A leucine set among the arginines and glutamines of a largely polar helix marks this site on isoprenylcysteine carboxyl methyltransferase. A second helix and nearby loop residues complete the surface, and the binder is a nanobody. All structures and outcomes described here are computational estimates, and none has been measured.

Target sequence: MKARAFTPLLVGALVTQRLLELRHARQNERLARQAGATEHGRGHYPAIVLLHAAWLAGLLLEGRQSSQPINKPALATALALQVLRYKVMNDLGVYWNTRILIWPGAKRVEKGTYRFIRHPNYWVVMAELYVVPQIVQAHKTSLVGGTLNLLLLHFIRIPAEEKALRNYDQQA

Starting nanobody: EVQLVESGGGLVQTGDSLRLSCAASGSDIDDYMMAWFRQAPGKQRELVARVGRGYPPGYADFAKVRFTISRDTAKQTVYLQMSSLRPEDTAVYYCAVVTDDEIYWGQGTQVTVSS

Computed backbone of the complex, before any changes:
């Protein structure tokens, strides 16, 4: 199958998945707030939404221009990342969300390898941003979108989340 | 508008099991997330478990091994199967439905676990 023929199907599936995940995350947020959770770092959330929307637009536009066949190894990798995403959601349980939410007692749950994998859901999404455009030969979308998200994650999102956790610990 | 009625609470002994039920009426709940909360005397209300369409159920750490949330959409009912109950599980258990606009609550069912 040629990349340009597969691209609309891929983008349609991703948009559907993202919308369902956003509805799920909003419902989790409402439940978390009823349990006393507070949101932090919300000022940069629109930038994340815009980045992912631009990435989807780039994927559609670039992938539709390719007459090359789909990249089957990239497709297999993307499917494996979907399984990993589902597992991360299951492991995070009630704590899974797209916003920075600080739950009462959040600092008491620590694991031995947590220091090296502090945000497994962010890294799965990062890998998806690089790998998924490769399916349809959208190399520019992969490089630009993935790198911008990496910079946003490293310099803004993770520091904001860690600052919120430190401030909560000092007030407890 | 959704109305929720919990049942299945009661007095049990340590190690016993209970199955809580929450029946919904007034709207189709198939597409909404459903949850169980509990509130012990003098404590903050806490989320026990939640379930929505298409995603794995989520559990609080204390519930992850001993409790199971499930739902029967044909009966418009969500269940909480509680096993190996302990005195610290003593609380009023509330059912909740999260719609797009609001959260609807039941009146709660008392679970008391004696030593």
């Amino acid at each position: 199958m040629k990349a340009r023929a597969f691209t609309p199907l891929l983008v349609g599936a991703l948009v559907t998945q993202r919308l369902l995940e956003l509805r799920h995350a909003r419902q989790n947020e409402r439940l978390a707030r009823q349990a006393g959770a507070t949101e932090h770092g919300r000022g940069h959330y629109p930038a994340i939404v815009l980045l992912h929307a631009a990435w989807l637009a780039g994927l559609l536009l670039e992938g539709r221009q390719s007459s090359q066949p789909i990249n089957k190894p990239a497709l297999a990798t993307a499917l494996a990342l979907q399984v990993l995403r589902y597992k991360v959601m299951n492991d995070l349980g009630v704590y899974w969300n797209t916003r920075i939410l600080i739950w009462p007692g959040a600092k008491r749950v620590e694991k031995g390898t947590y220091r090296f994998i502090r945000h497994p859901n962010y890294w799965v999404v990062m890998a998806e941003l690089y790998v998924v455009p490769q399916i349809v030969q959208a190399h520019k979308t992969s490089l630009v979108g993935g790198t911008l998200n990496l910079l946003l994650l490293h310099f803004i999102r993770i520091p904001a989340e860690e600052k919120a956790l430190r401030n909560y610990d000092q007030q407890a | 508008e959704v109305q929720l009625v919990e049942s299945g609470g009661g007095l049990v002994q340590t190690g016993d099991s209970l199955r809580l039920s929450c029946a919904a009426s007034g709207s189709d709940i198939d597409d909404y997330m459903m949850a169980w909360f509990r509130q012990a005397p003098g404590k903050q209300r806490e989320l026990v478990a939640r379930v929505g369409r298409g995603y794995p159920p989520g559990y609080a750490d204390f519930a992850k091994v001993r409790f199971t949330i499930s739902r029967d959409t044909a009966k418009q009912t969500v269940y909480l199967q509680m096993s190996s109950l302990r005195p610290e599980d003593t609380a009023v258990y509330y059912c909740a439905v999260v719609t797009d606009d609001e959260i609807y609550w039941g009146q709660g069912t008392q679970v008391t676990v004696s030593s």

Numbering is sequential along each chain, not by an antibody scheme. At the start, that leucine, target Leu31, lies against binder Met33, Ala35, Phe37, Arg50 and Val98. Each candidate is made by editing the template, the best nanobody so far, and is compared with it.

The first candidate carries Asp31→Ser in CDR1 and Tyr55→Phe in CDR2. Asp31 hydrogen-bonds through its backbone to target Arg23, while Tyr55 rests on target Glu21, His24 and Met89 and bonds to the Glu21 backbone. The pair comes out ahead in the prediction and becomes the template. Ser31 keeps its backbone bond, and Phe55 gives up its hydrogen bond but reaches target Leu20. The added nonpolar contact may help, though neither edit is isolated.

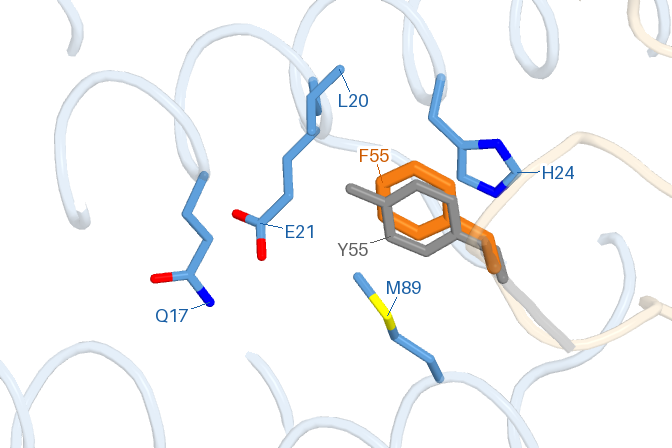
Tyr55→Phe beside target Leu20, Glu21, His24 and Met89, with the old side chain gray, the new one orange and target residues blue. Here and below, any dashes link polar atoms that lie close in one sampled model; a bond that most other predictions lack is treated as absent in the text.

Next come Met33→Tyr, Ala35→Glu, Phe55→Tyr and Tyr59→Leu. Binder Met33 and Ala35 both touch target Leu31, Phe55 sits by target His24 and Met89, and Tyr59 shares a backbone hydrogen bond with target Val94. The prediction puts this candidate far behind, with no reliable placement on the target. A bulky ring and a charge beside Leu31 are plausible causes.

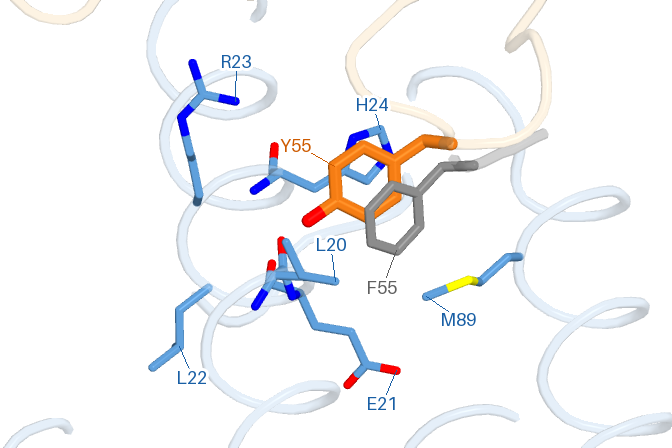
Phe55→Tyr, laid onto the template's pose, near target Glu21, His24 and Met89.

Arg50→Lys alters a CDR2 residue that hydrogen-bonds to target His24, Asn28 and the Gly93 backbone. It comes out about level and is not kept. Of those bonds, lysine retains only the one to Asn28, and it lies against target Leu31 and Val94. Another long, positive side chain apparently does the essential work.

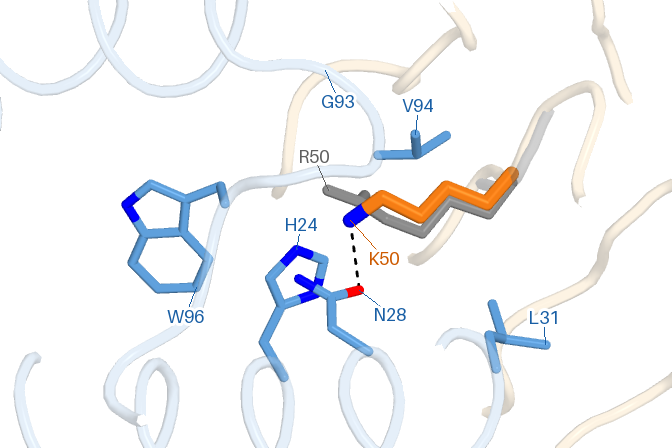
Arg50→Lys among target His24, Asn28, Leu31, Gly93 and Val94.

Met33→Ser and Val98→Ala shrink two residues, in CDR1 and CDR3, that both press on target Gln27 and Leu31. This candidate comes out ahead, and both edits are carried forward. Ser33 hydrogen-bonds to target Gln27 and Asn28, Ala98 still touches Gln27 and Leu31, and binder Asp100 gains a bond to Gln27. Together, the smaller side chains may give the glutamine room to find polar partners.

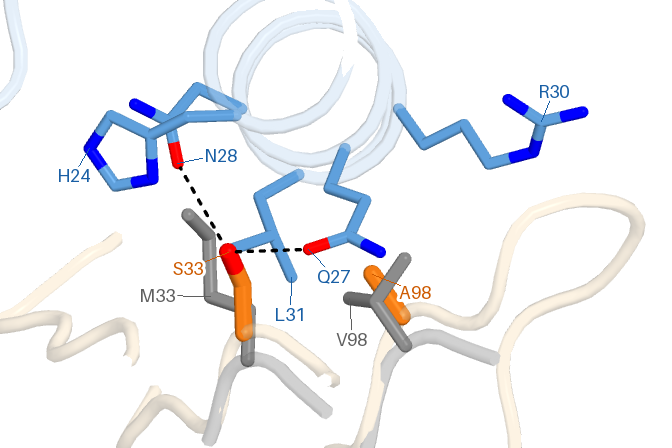
Met33→Ser and Val98→Ala facing target Gln27, Asn28 and Leu31.

The following candidate combines Tyr32→Asp, Gly52→Ala, Phe55→Tyr and Gly58→Trp. Only Phe55 is well packed beforehand: Tyr32 grazes target Arg23 and Gln27, Gly52 target His24, and Gly58 target Gly93 and Val94. In the prediction the set comes out ahead, making it the new template. Trp58 spreads across target Gly93, Val94 and Tyr95, Tyr55 holds His24 and Met89, and Asp32 and Ala52 make little contact. Covering the target loop is a likely benefit, but the four edits cannot be separated.

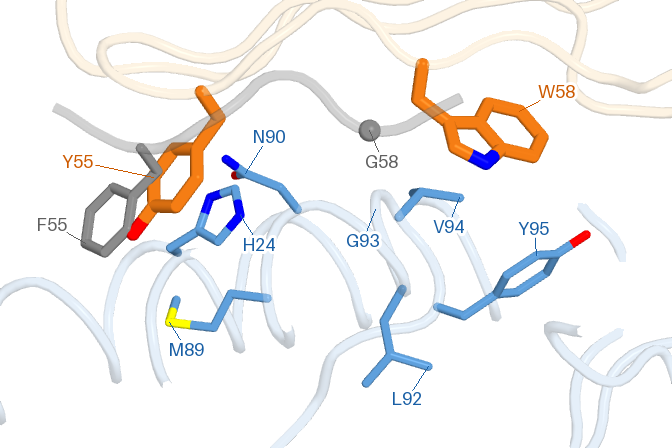
Phe55→Tyr and Gly58→Trp with target His24, Met89, Gly93, Val94 and Tyr95.

Ser33→Arg and Asp100→Asn change two hydrogen-bond partners of target Gln27, of which Asp100 also touches target Arg23. The candidate falls far behind, and its position on the target is uncertain. Arginine may be too large for the space serine occupies, and removing a negative charge near Arg23 could add to the cost.

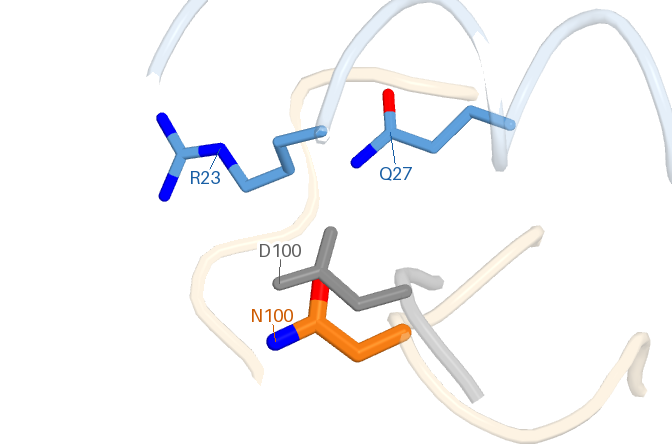
Asp100→Asn, overlaid on the template's pose, with target Arg23 and Gln27.

With Pro56→Gln and Trp58→Ser, the edits fall on a proline touching target Asn90 and the ring covering the Gly93–Tyr95 loop. The predicted result is roughly a tie, so the template stays. Gln56 adds a backbone bond to Asn90, while Ser58 loses target Tyr95 but bonds to the Val94 backbone. New polar contacts may offset the lost packing.

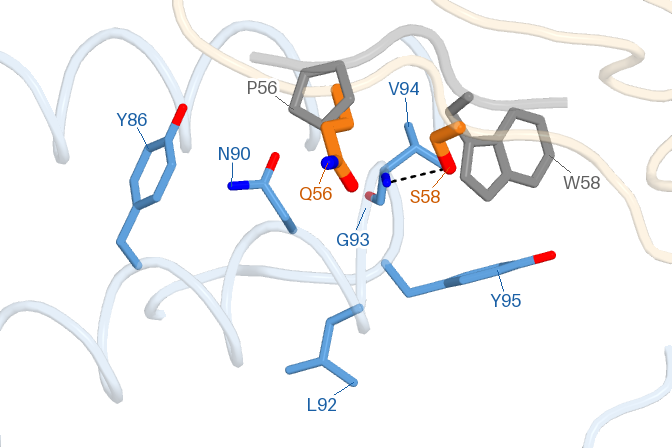
Pro56→Gln and Trp58→Ser beside target Asn90, Gly93, Val94 and Tyr95.

Pro56→Trp alone replaces the same proline against target Asn90. It comes out ahead in the prediction and is adopted. Trp56 touches Asn90 and bonds to it through the backbone, and binder Tyr55 now reaches target Tyr86 and Asn90. Proline lacks a backbone NH and restricts loop shape, so its removal may let CDR2 settle more closely.

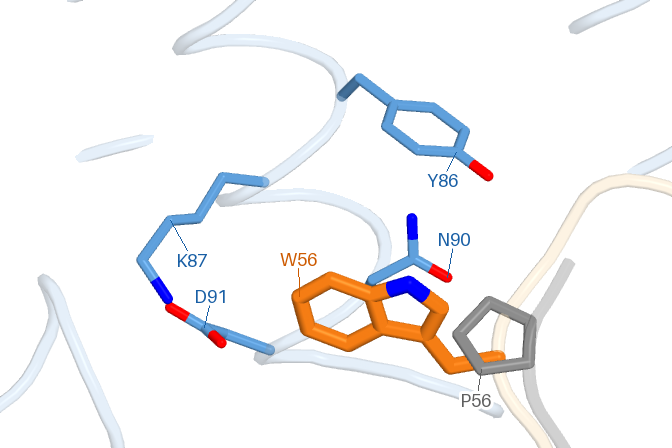
Pro56→Trp near target Tyr86, Lys87, Asn90 and Asp91.

Another candidate joins Asp32→Tyr, Trp56→Asn, Ala98→Ser and Asp100→Glu. In the current template both aspartates form salt bridges with target Arg23, Trp56 meets target Asn90, and Ala98 touches target Gln27 and Leu31. This combination comes out behind. Tyr32 loses its salt bridge, and Glu100 keeps its own but drops the bond to Gln27. Asn56 preserves the Asn90 contacts, and Ser98 adds a bond to the Gln27 backbone. The two polar losses may outweigh that gain.

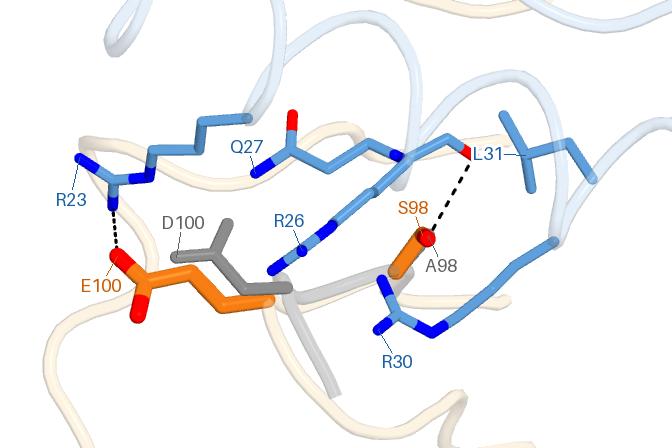
Asp100→Glu and Ala98→Ser with target Arg23, Gln27, Arg30 and Leu31.

Glu102→Lys reverses the charge of a CDR3 residue that only brushes target Arg30. The prediction is essentially unchanged, and the edit is left out. Lysine is just as peripheral, which probably explains why its charge matters little.

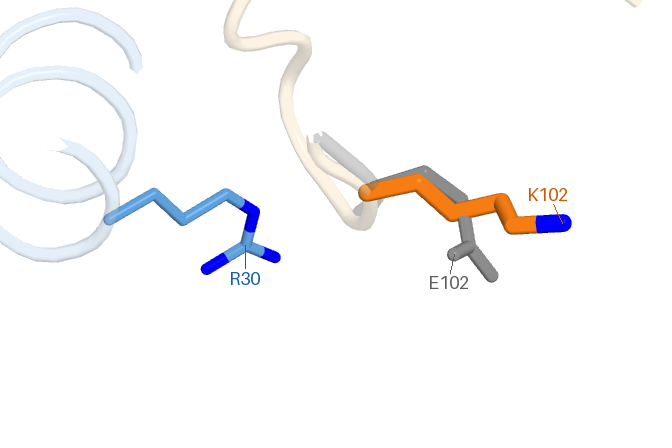
Glu102→Lys beside target Arg30.

Ser31→Phe, Gly54→Glu, Tyr55→Gln and Thr99→Ser arrive together. Ser31 bonds to target Arg23 and Gln27, the backbones of Gly54 and Thr99 bond to target Tyr86 and Arg30 respectively, and Tyr55 contacts both helices. The candidate ends far behind, without a dependable model of the complex. Losing the ring at 55 or crowding at 31 and 54 could be responsible.

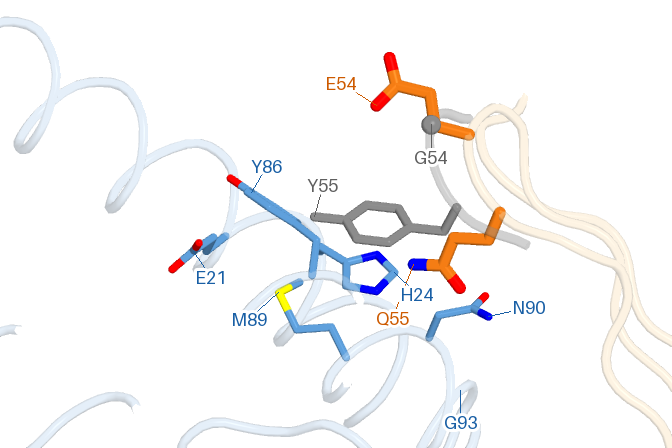
Tyr55→Gln and Gly54→Glu near target His24, Tyr86, Met89 and Asn90.

Tyr55→Trp enlarges the ring lying against target His24, Tyr86, Met89 and Asn90. It finishes about even with the template, which keeps tyrosine. Tryptophan retains all those contacts except Asn90, suggesting that this patch accepts different aromatic rings without rewarding extra size.

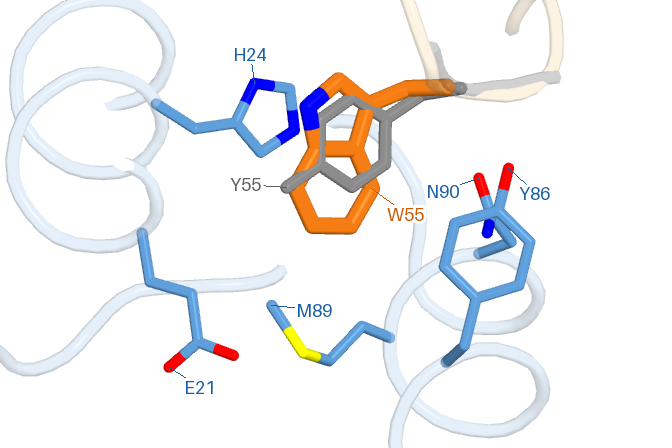
Tyr55→Trp among target His24, Tyr86, Met89 and Asn90.

Ser33→Arg is then paired with Thr99→Ser, changing a partner of target Gln27 and a residue whose backbone bonds to target Arg30. The pair comes out far behind in the prediction, and no trustworthy arrangement emerges. Because serine could make the same backbone bond as threonine, arginine is the likelier cause.

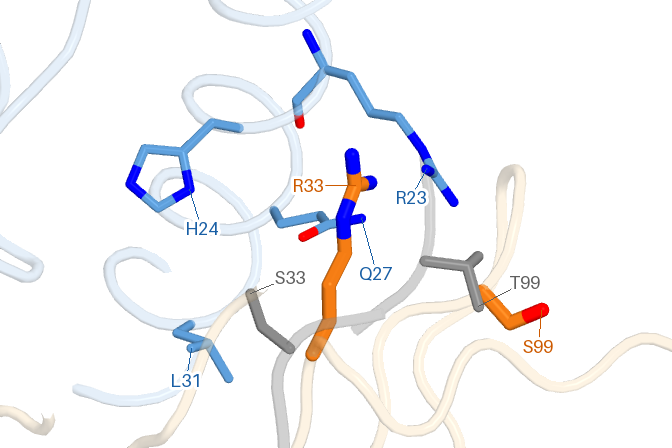
Ser33→Arg and Thr99→Ser, laid onto the template's pose, near target His24, Gln27 and Leu31.

A related candidate couples Ser33→Arg, facing target Gln27, with Asp101→Asn, at another residue bonded through its backbone to target Arg30. It too lands far behind. Asn101 keeps its bond and Arg33 bonds to target His24 and Gln27, but the backbone bonds from binder positions 31 and 33 to Gln27 disappear, as does the packing of Ala98 against it. Arginine appears to disrupt the close fit there, consistent with all three candidates containing it.

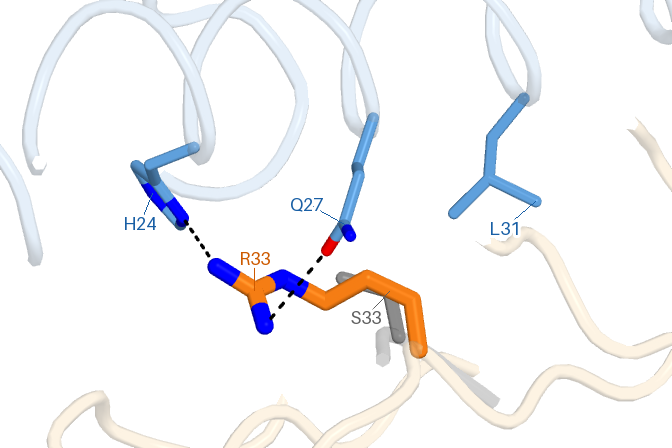
Ser33→Arg with target His24, Gln27 and Leu31.

Arg50→Met and Trp58→Phe edit two residues that touch target Val94, with Arg50 also bonded to target Asn28. The prediction leaves this candidate far behind and cannot place it with confidence. Since lysine at 50 and serine at 58 each appear in a level candidate, suspicion falls on methionine, which has no charge and cannot donate a side-chain hydrogen bond.

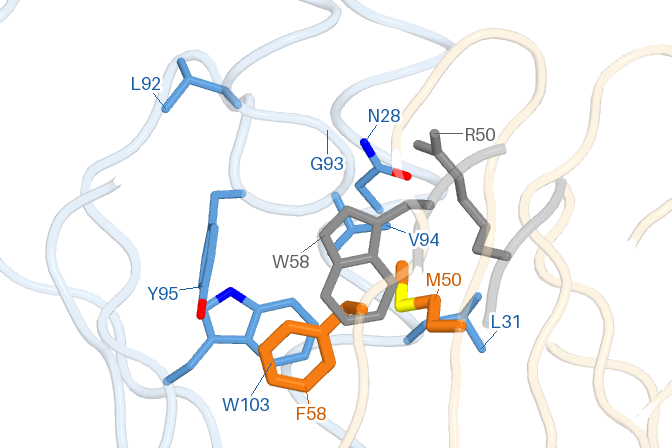
Arg50→Met and Trp58→Phe near target Asn28, Leu31, Val94 and Tyr95.

Ser31→Asn and Trp58→Gly alter a partner of target Arg23 and Gln27 and the ring over target Gly93–Tyr95. The result is far behind the template. Asn31 bonds only through its backbone, Gly58 scarcely reaches the loop, and binder Gly54 and Tyr55 lose contacts with target Tyr86 and Asn90 respectively. Glycine offers neither tryptophan's packing nor serine's hydroxyl and may loosen CDR2, though Asn31 could contribute.

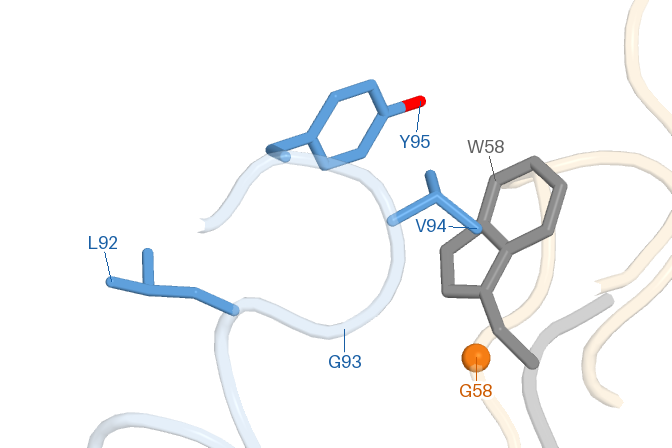
Trp58→Gly beside target Gly93, Val94 and Tyr95.

Ser31→Gly and Asp32→Asn replace side chains that hold target Arg23 by a hydrogen bond and a salt bridge. The candidate comes out neither clearly ahead nor behind and is not adopted. Gly31 bonds through its backbone to target Arg23 and Gln27, and Asn32 hydrogen-bonds to Arg23, so neutral polar contacts seem sufficient here.

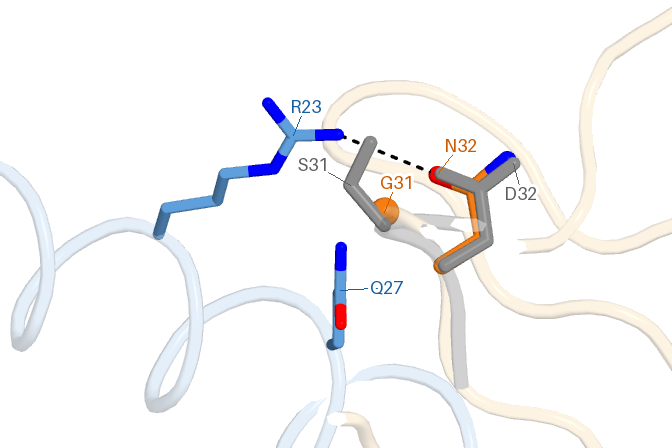
Ser31→Gly and Asp32→Asn with target Arg23 and Gln27.

The best design overall is the template established by Pro56→Trp. It carries Asp31→Ser, Tyr32→Asp, Met33→Ser, Gly52→Ala, Pro56→Trp, Gly58→Trp and Val98→Ala, with position 55 back at tyrosine. It comes out far ahead of the starting nanobody in the prediction, and its interface is modelled with confidence.

Final nanobody: EVQLVESGGGLVQTGDSLRLSCAASGSDIDSDSMAWFRQAPGKQRELVARVARGYWPWYADFAKVRFTISRDTAKQTVYLQMSSLRPEDTAVYYCAVATDDEIYWGQGTQVTVSS

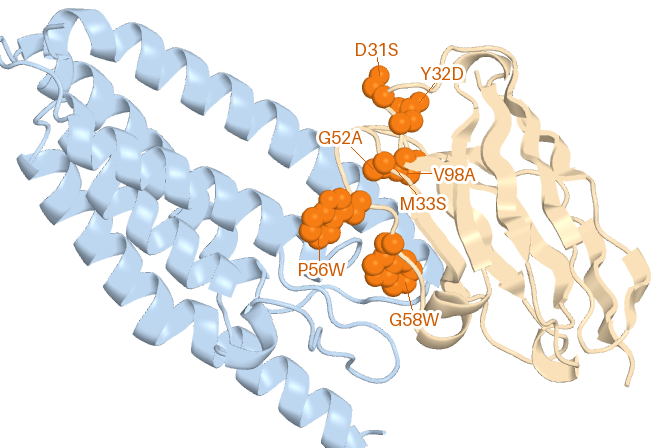
The final complex, with the target pale blue, the binder pale orange and side chains that differ from the start as orange spheres.

Along the target's first helix, the predictions favor a close, polar fit. Small binder residues, Ser33 and Ala98, sit against target Gln27, while Asp100 links Gln27 to target Arg23. Position 32 suits a polar partner for Arg23, either aspartate or asparagine, and the backbone of binder residues 99–101 holds target Arg30. Position 50 calls for a long, positive hydrogen-bond donor to target Asn28, and binder Ala35 and Phe37 supply nonpolar cover for target Leu31.

Toward the second helix and its loop, the predictions favor an aromatic ring at 55, tryptophan over proline at 56, and a side chain at 58 that engages target Val94, as tryptophan does. They argue most consistently against arginine at 33. Methionine at 50, glycine at 58, glutamate at 35 or 54 and a nonaromatic residue at 55 also look best avoided, although each is judged only alongside other edits.